The target is a bacterial Pleckstrin homology domain-containing protein from Candidatus Doudnabacteria.

Target sequence: MNIDNEHWEQLKENLNGKFEIIEDTTEDLMMDTGEGEIKSGEQNVLIVKTPMGEIKVVREVKPKVLDKKTIFSHRQGQSAQTEYKFSATEKTYKLRLYKQDDMGEWQELNEESLKGMI

Starting nanobody, numbered sequentially along the chain: QVQLVESGGGLVQAGGSLRLSCTASGYIDDSLVFAWYRQAPGKERELVAAIESTGSTNYADSVKGRFTISRDNTKNTVSLQMDSLKPEDTAVYYCNAFAFEYGELYVYAFWGQGTQVTVSS

Modelled complex:
């Protein structure tokens, strides 16, 4: 599903016209390289109050991965490390949706379940 | 595309009961979520109860244990049974329906015209 900036803003506008948006934030995404964490992109987070409860809508925005190399250790017992090359301009997008359960914990919804839930 | 018509409002004494009904017509999607909202004079509109196609429900704290939402998918109706009514329940009650169109990433929503409920002390 293509969720570029224009589509994201259109979704926000439609949701705000129907429900109360109670959170609209941007957060860094981090990636584990085996030697620590690096910033791998951003995510946009909406929390929306619906008649059935709160829904979290997340768009993940990451640079396109152009190359991935596994660096093997010559020492026994050492784990492999991963080296990435990212596009300077091209982005990939992923939409994730969550609903709170009875305990208040966010549970991810799959694409097929979304047609009947909101 | 979808028209909602409420009925069942009226005047009742405190401690009494009313049953609101809302009938949907037009293009009906089985994925619709139905809700009842209410708005008292000088106050913001508030959610009362909601029910999704699976039968799962949500209630405002102020009405839990007193109100029951139900739906009949074969008749495209949603009902709100209101028991142990209080003067604070006095409001215009609105039927609402909405659905998420996943392919378009779009929520569509419909509103009824409202029905008055008045609870005298």
């Amino acid at each position: 599903m293509n969720i570029d900036n224009e589509h994201w803003e259109q979704l926000k506008e439609n949701l705000n016209g129907k429900f109360e948006i109670i959170e609209d934030t941007t957060e860094d995404l981090m990636m584990d390289t085996g030697e620590g964490e690096i910033k791998s992109g951003e995510q946009n987070v909406l929390i929306v109050k619906t008649p059935m409860g709160e829904i979290k809508v997340v768009r993940e925005v990451k640079p396109k991965v152009l190359d991935k190399k596994t660096i093997f250790s010559h020492r026994q017992g050492q784990s492999a490390q991963t080296e990435y090359k990212f596009s300077a301009t091209e982005k990939t997008y992923k939409l994730r949706l969550y609903k709170q359960d009875d305990m208040g914990e966010w549970q991810e919804l799959n694409e097929e379940s979304l047609k009947g839930m909101i | 595309q979808v028209q909602l018509v409420e009925s069942g409002g009226g005047l009742v004494q405190a401690g009494g009961s009313l049953r609101l009904s809302c009938t949907a017509s037009g293009y009906i999607d089985d994925s619709l979520v139905f809700a009842w909202y209410r708005q008292a004079p000088g106050k913001e509109r508030e959610l009362v109860a909601a029910i999704e196609s699976t039968g799962s429900t949500n209630y405002a704290d102020s009405v839990k244990g007193r109100f029951t939402i139900s739906r009949d998918n074969t008749k495209n109706t949603v009902s709100l049974q209101m028991d142990s009514l209080k003067p604070e329940d006095t409001a215009v009650y609105y039927c609402n329906a909405f659905a998420f169109e996943y392919g378009e990433l779009y929520v569509y929503a419909f509103w009824g015209q409202g029905t008055q409920v008045t609870v005298s002390s």

All structures and binding outcomes here are predictions from a modeled interface, not measurements.

## Step 1: E52A+G103Y+E104D+A109M

The binder's E52, in CDR2, lies against target M52 and forms a salt bridge with K99. In CDR3, G103 and E104 have no lasting contacts, while A109 touches target K18.

Predicted affinity rises, and this becomes the running best. A52 keeps target M52 without the salt bridge, the longer M109 reaches both K18 and F19, and Y103 and D104 only graze the target. Extra nonpolar contact may help, but no single change can take the credit.

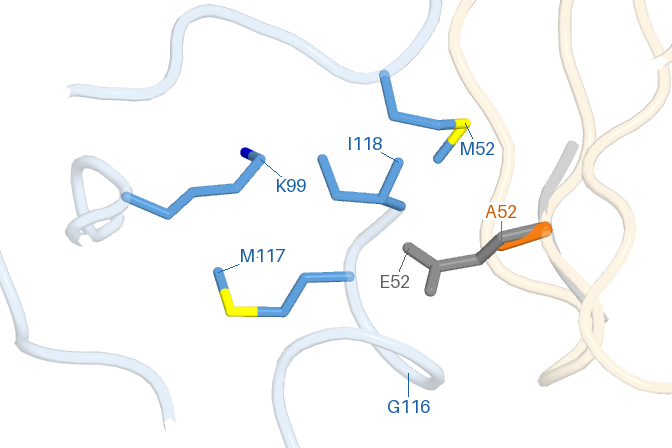
E52A near target M52 and K99, with the old side chain gray, the new one orange and target residues blue. The close-ups each come from a single predicted structure, whose polar contacts are dashed; the description keeps to bonds found in a majority of the models.

## Step 2: A35G+A52G+S56D+V107N

Binder A35 grazes target P51, A52 rests on M52, and S56 brushes it. V107 sits against target K18 and F19, with a backbone hydrogen bond to N14.

The set is expected to hurt badly and is dropped. No reliable binding pose emerges. The glycines remove nonpolar surface and asparagine puts a polar amide beside F19, either of which could contribute.

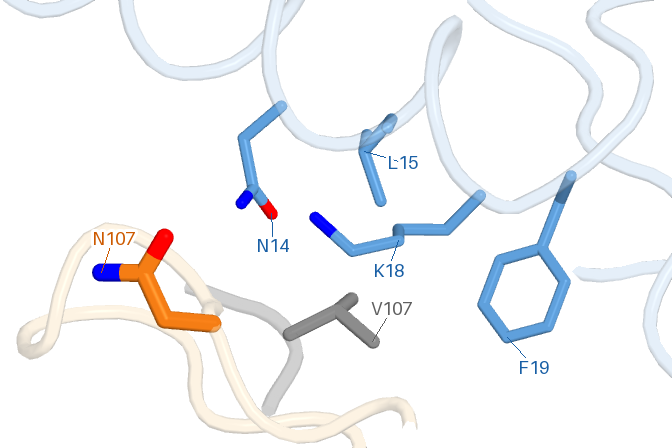
V107N laid onto the earlier pose, beside target N14, L15, K18 and F19.

## Step 3: T57L+Y103M

Binder T57 skims target M52, and Y103 lightly touches M1, I3 and E111.

Predicted affinity holds level, so the running best stays. M103 settles against target M1, while L57 remains peripheral, apparently too far out to use its added hydrophobicity.

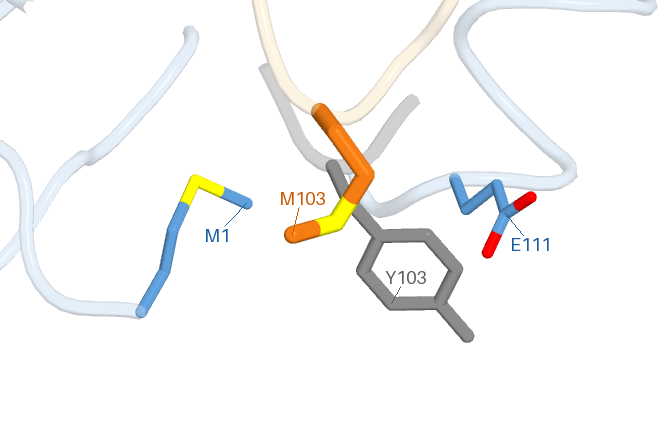
Y103M with target M1 and E111.

## Step 4: Y102F+L105P

In CDR3, Y102 contacts target N110, E111 and L114, while L105 nestles among L11, V57, L95 and L97.

The pair is predicted to stabilize the complex and is carried forward. F102 retains target E111 and L114, and P105 meets M1, L11 and L95. Losing a hydroxyl may suit these largely nonpolar surroundings, and proline may stiffen the loop, though the effects cannot be separated.

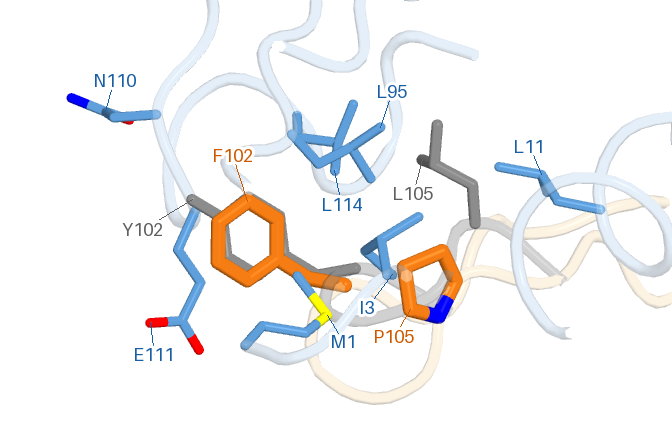
L105P and Y102F near target M1, L11, L95, E111 and L114.

## Step 5: A52L+T54S+S56Y+F102L

Binder A52 touches target M52 and G116, T54 has no persistent partner, and S56 grazes M52. F102 leans on target E111 and L114.

Predicted affinity falls sharply, and the variant is discarded. With no trustworthy pose, the cause is uncertain: larger side chains may crowd CDR2, or leucine may replace the ring at 102 poorly.

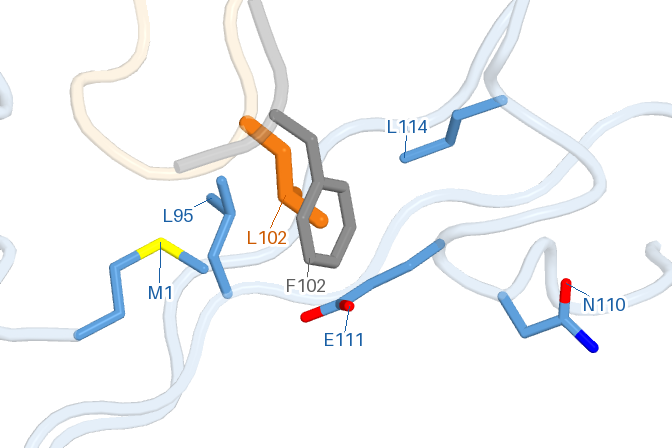
F102L near target E111 and L114.

## Step 6: F100I

The ring of binder F100, in CDR3, lies against target L97, L114 and I118.

This change is expected to enhance affinity and joins the running best. I100 contacts target L15 and F19 instead. CDR2 also gains contacts, including A52 with target M117 and a backbone hydrogen bond from T54 to G116. The smaller, branched side chain probably lets the neighboring loops seat better.

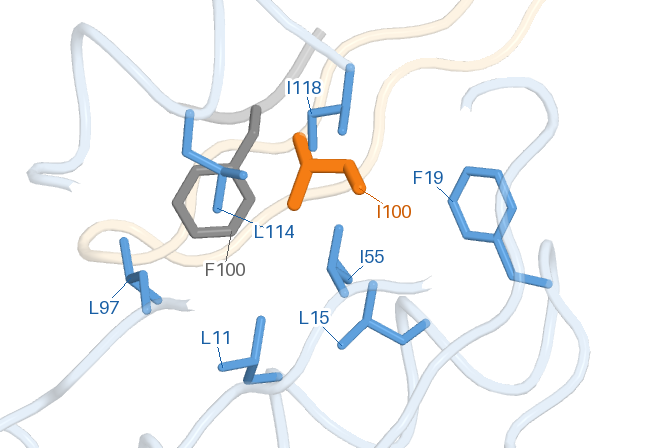
F100I among target L15, F19, L97, L114 and I118.

## Step 7: A35I+F98I

Binder A35 only brushes target P51, whereas F98 in CDR3 spans F19, P51 and I118.

A large drop in affinity is predicted, with no dependable pose, and neither change is kept. Isoleucine may be too short to bridge what the ring does, though this step alone cannot exclude crowding at 35.

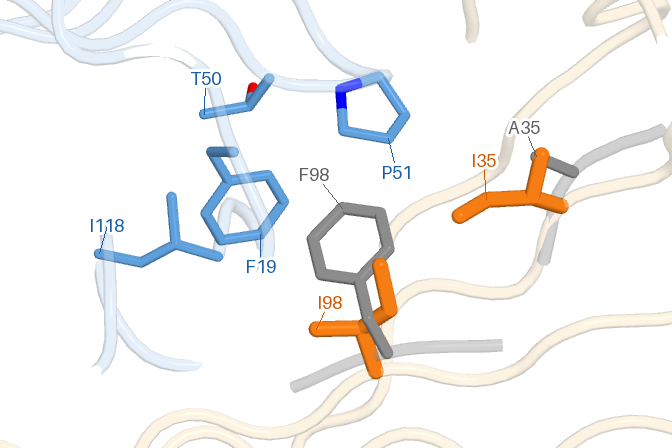
F98I and A35I near target F19, T50, P51 and I118.

## Step 8: S31Q+N58F+Y103M+V107Y

Binder S31 touches target K115, and N58 hydrogen-bonds to the P51 backbone while contacting M52. Y103 now covers target M1, I3, L95 and E111, and V107 meets N14, L15, K18 and F19.

The combination is predicted to destabilize the complex severely and is set aside. No convincing pose forms. Phenylalanine cannot make N58's side-chain hydrogen bond, and tyrosine may overfill position 107, but neither explanation is isolated.

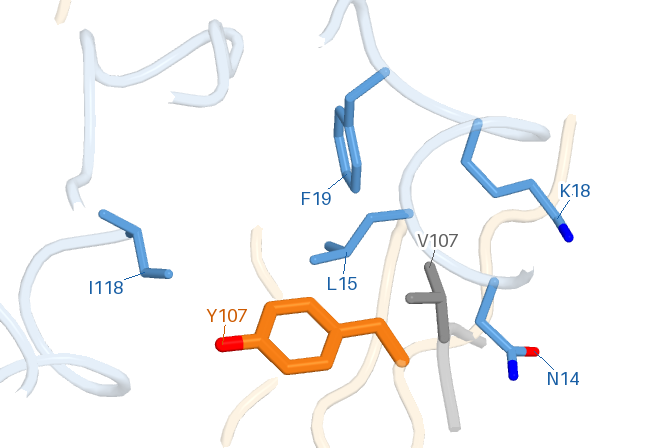
V107Y laid onto the earlier pose, beside target N14, L15, K18 and F19.

## Step 9: E101I+Y106D

Binder E101 forms a salt bridge with target K115 but also lies near the like-charged E111. Y106 skims target N14.

Predicted affinity falls, leaving the running best in place. I101 hardly reaches target E111, D106 stays marginal, and binder T54 loses its backbone bond to G116. The salt bridge may be worth more than relief from the repulsion, although D106 could share the blame.

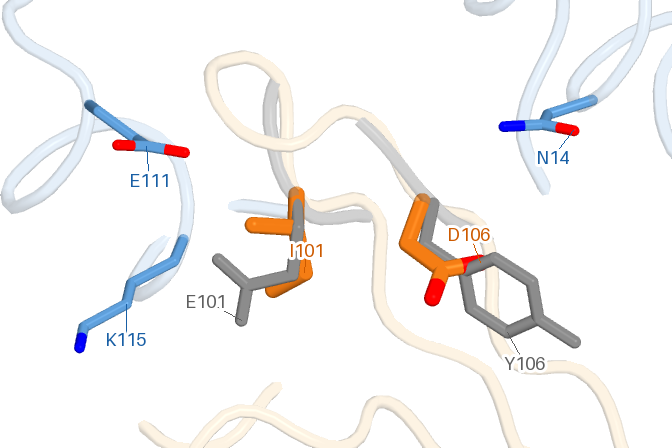
E101I and Y106D with target N14, E111 and K115.

## Step 10: Y103F+Y106L

Binder Y103 rests on target M1, I3, L95 and E111, while Y106 makes only glancing contact with N14.

Expected affinity is essentially unchanged, and the pair is not adopted. F103 keeps the same partners, suggesting that the hydroxyl is dispensable. L106 is as peripheral as the tyrosine was.

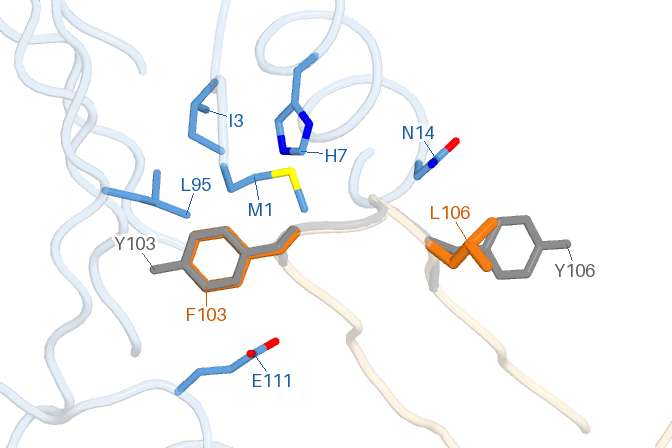
Y103F and Y106L near target M1, I3, N14, L95 and E111.

## Step 11: A52W

The methyl group of binder A52 sits against target M52 and M117.

This substitution is expected to reduce affinity greatly, so alanine stays. W52 reaches target M52, I55, K99 and L109, but with the nanobody in a different pose. The indole probably cannot fit the original arrangement.

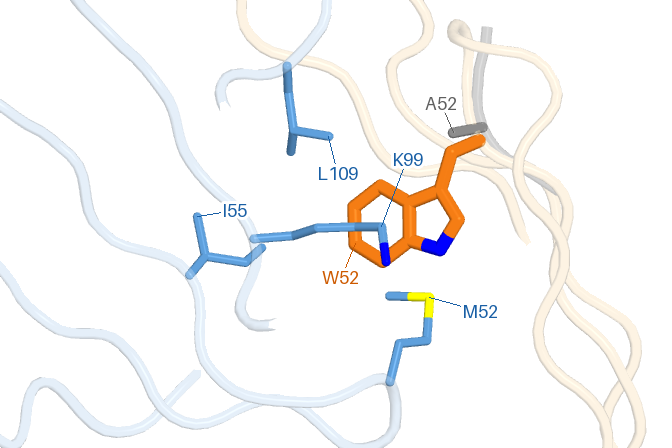
A52W with target M52, I55, K99 and L109, the old binder laid onto the new pose.

## Step 12: V107F

Binder V107 fits against target N14, L15, K18 and F19.

The change is expected to hurt and is not retained. F107 contacts target L11, L15 and F19 and makes backbone hydrogen bonds with N14 and K18. However, binder A52 loses M52 and M117, and T54 loses its backbone bond to G116. The ring seems to gain local contact at CDR2's expense.

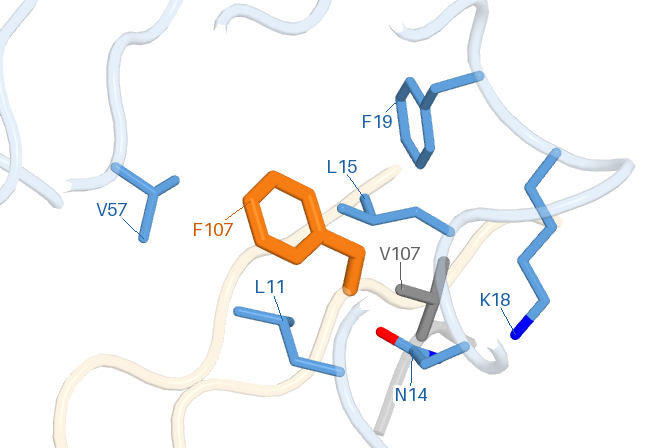
F107 from V107F beside target L11, N14, L15, K18 and F19.

## Step 13: A50Y

Binder A50, in CDR2, lies against target P51 and M52.

Predicted affinity falls steeply, and alanine is kept. Y50 touches target M52 and I118, but the pose shifts and binder A52 loses both its partners. Tyrosine likely wedges apart surfaces that a methyl group lets meet.

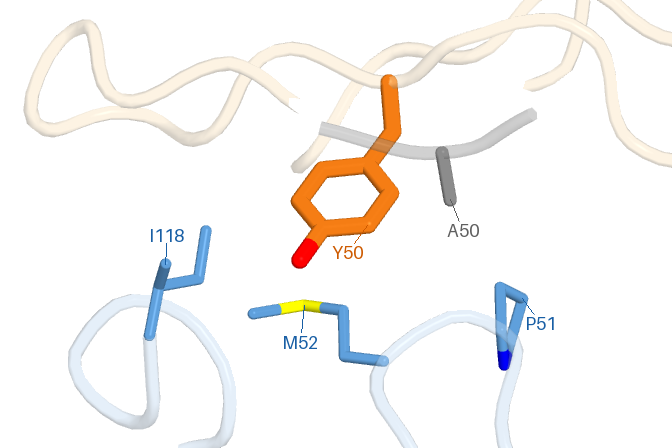
A50Y with target P51, M52 and I118.

## Step 14: A35I+T54Y+D104S+Y106T

Binder T54 contacts target G116 and hydrogen-bonds to its backbone. A35, D104 and Y106 merely graze target P51, H7 and N14, respectively.

Predicted affinity barely moves, so the running best stands. Y54 preserves the backbone-to-backbone bond and adds target S113, while S104 and T106 remain marginal. I35 now presses on target P51, though binder L47 loses that contact. Since A35I is tolerated here, F98I is the likelier cause of the loss in step 7.

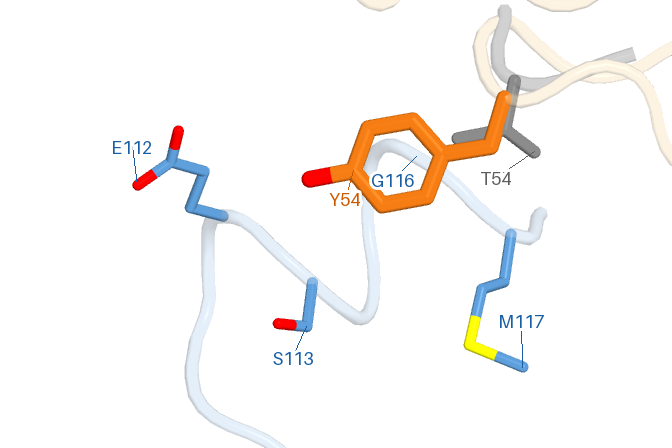
T54Y near target S113 and G116.

## Step 15: I51T+Y103E+P105F+Y106E

Binder I51 and Y106 brush target M52 and N14, respectively. Y103 covers target M1, I3, L95 and E111, and P105 touches Q10 and L11.

Together these are predicted to destabilize the complex, and they are dropped. F105 spreads across the target's N-terminal region, E106 hydrogen-bonds to Q10, and T51 stays peripheral. E103 keeps only M1, and the T54 backbone bond disappears. A carboxylate probably suits a greasy patch bordered by target E111 poorly, though the other changes may contribute.

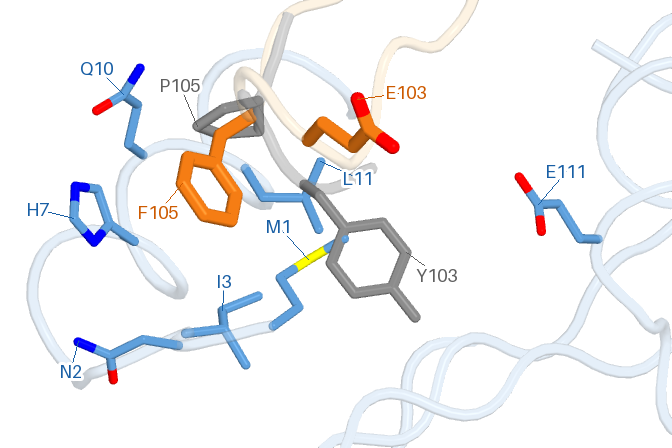
P105F and Y103E near target M1, I3, Q10, L11 and E111.

## Step 16: S56T+I100R

Binder S56 skims target M52, while I100 sits against L15 and F19.

The pair is expected to reduce affinity substantially and is rejected. T56 gains contact with target M52, but R100 leaves the hydrophobic patch for K115, and binder S31, A52 and T54 lose contacts. The likely problem is a charged side chain at a site that favors a nonpolar one.

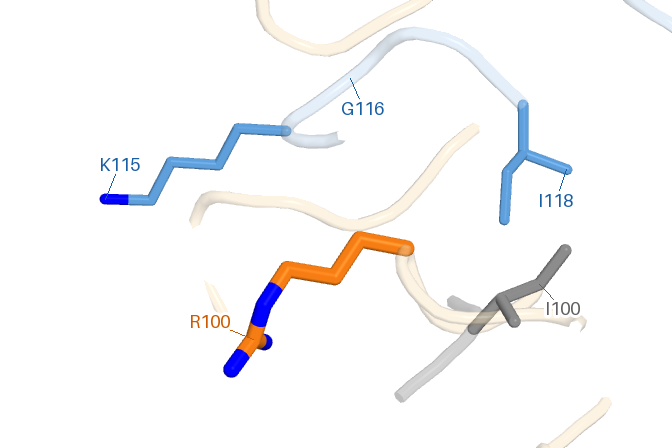
I100R with target K115, G116 and I118, the old binder laid onto the new pose.

## Step 17: F98K+D104F

Binder F98 bridges target F19, P51 and I118, while D104 hardly touches H7.

Predicted affinity plunges, and the running best is unchanged. There is no credible pose to inspect. Lysine in the ring's hydrophobic site is the stronger suspect, consistent with step 7, but D104F is not tested alone.

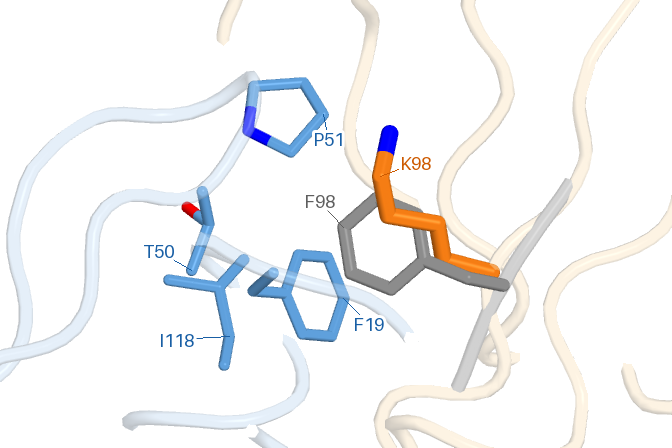
F98K laid onto the earlier pose, near target F19, T50, P51 and I118.

## Step 18: S31T+S53L

Binder S31, in CDR1, touches target K115, and S53 grazes K115 and G116.

These changes are expected to hurt and are left out. T31 and L53 keep the same partners, while binder N58 loses contact with target M52. The contacts do not clearly explain the decline.

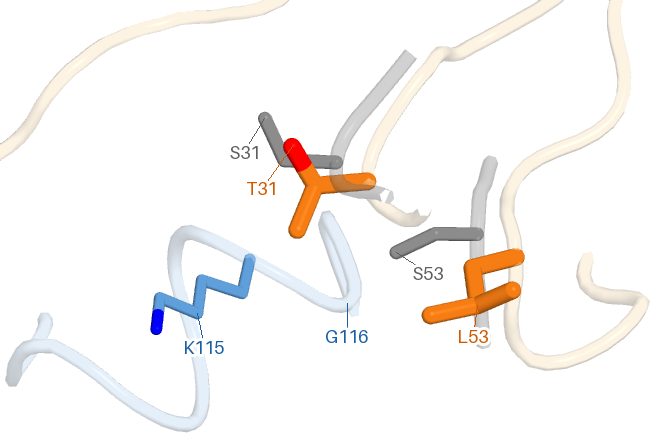
S53L and S31T beside target K115 and G116.

## The overall best and what the target favors

The best design comes from step 6 and carries E52A+F100I+Y102F+G103Y+E104D+L105P+A109M. Its modeled interface is confident, and its predicted affinity is far above that of the starting nanobody.

Final sequence: QVQLVESGGGLVQAGGSLRLSCTASGYIDDSLVFAWYRQAPGKERELVAAIASTGSTNYADSVKGRFTISRDNTKNTVSLQMDSLKPEDTAVYYCNAFAIEFYDPYVYMFWGQGTQVTVSS

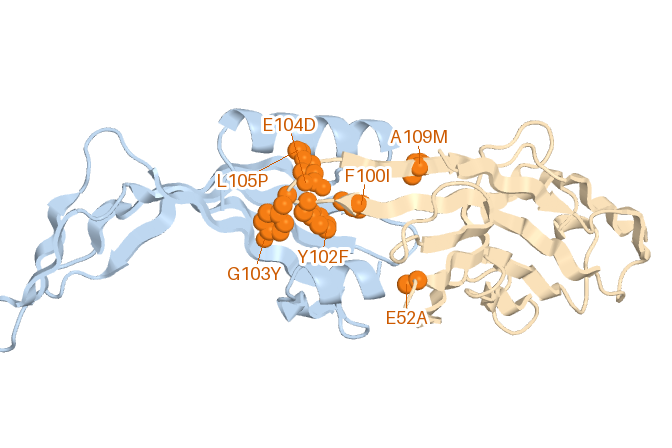
The final complex, with the target pale blue, the binder pale orange and side chains that differ from the start as orange spheres.

The predictions favor a mostly hydrophobic CDR3 with carefully sized side chains. Binder F98 appears to need its ring to span target F19, P51 and I118. Compact, branched I100 and V107 both suit target L15 and F19 better than phenylalanine does. F102 lies among target I55, V57, L97, L114 and I118, while position 103 accepts tyrosine or phenylalanine near M1, I3 and L95. P105 and M109 add contact with target L11 and F19, respectively, although their individual benefits are unresolved.

In CDR2, the predictions favor alanine at 50 and 52, close against the target's P51 and M52 loop. The polar links that look worth preserving are binder N58 to the P51 backbone, T54 to the G116 backbone and E101 to K115. Binder positions 104 and 106 sit at the edge and seem more permissive.

The main things to avoid are large aromatics at 50, 52 and 107, probably charges at 98, 100 and 103, and extra local contact that pulls CDR2 away from the target's C-terminal residues.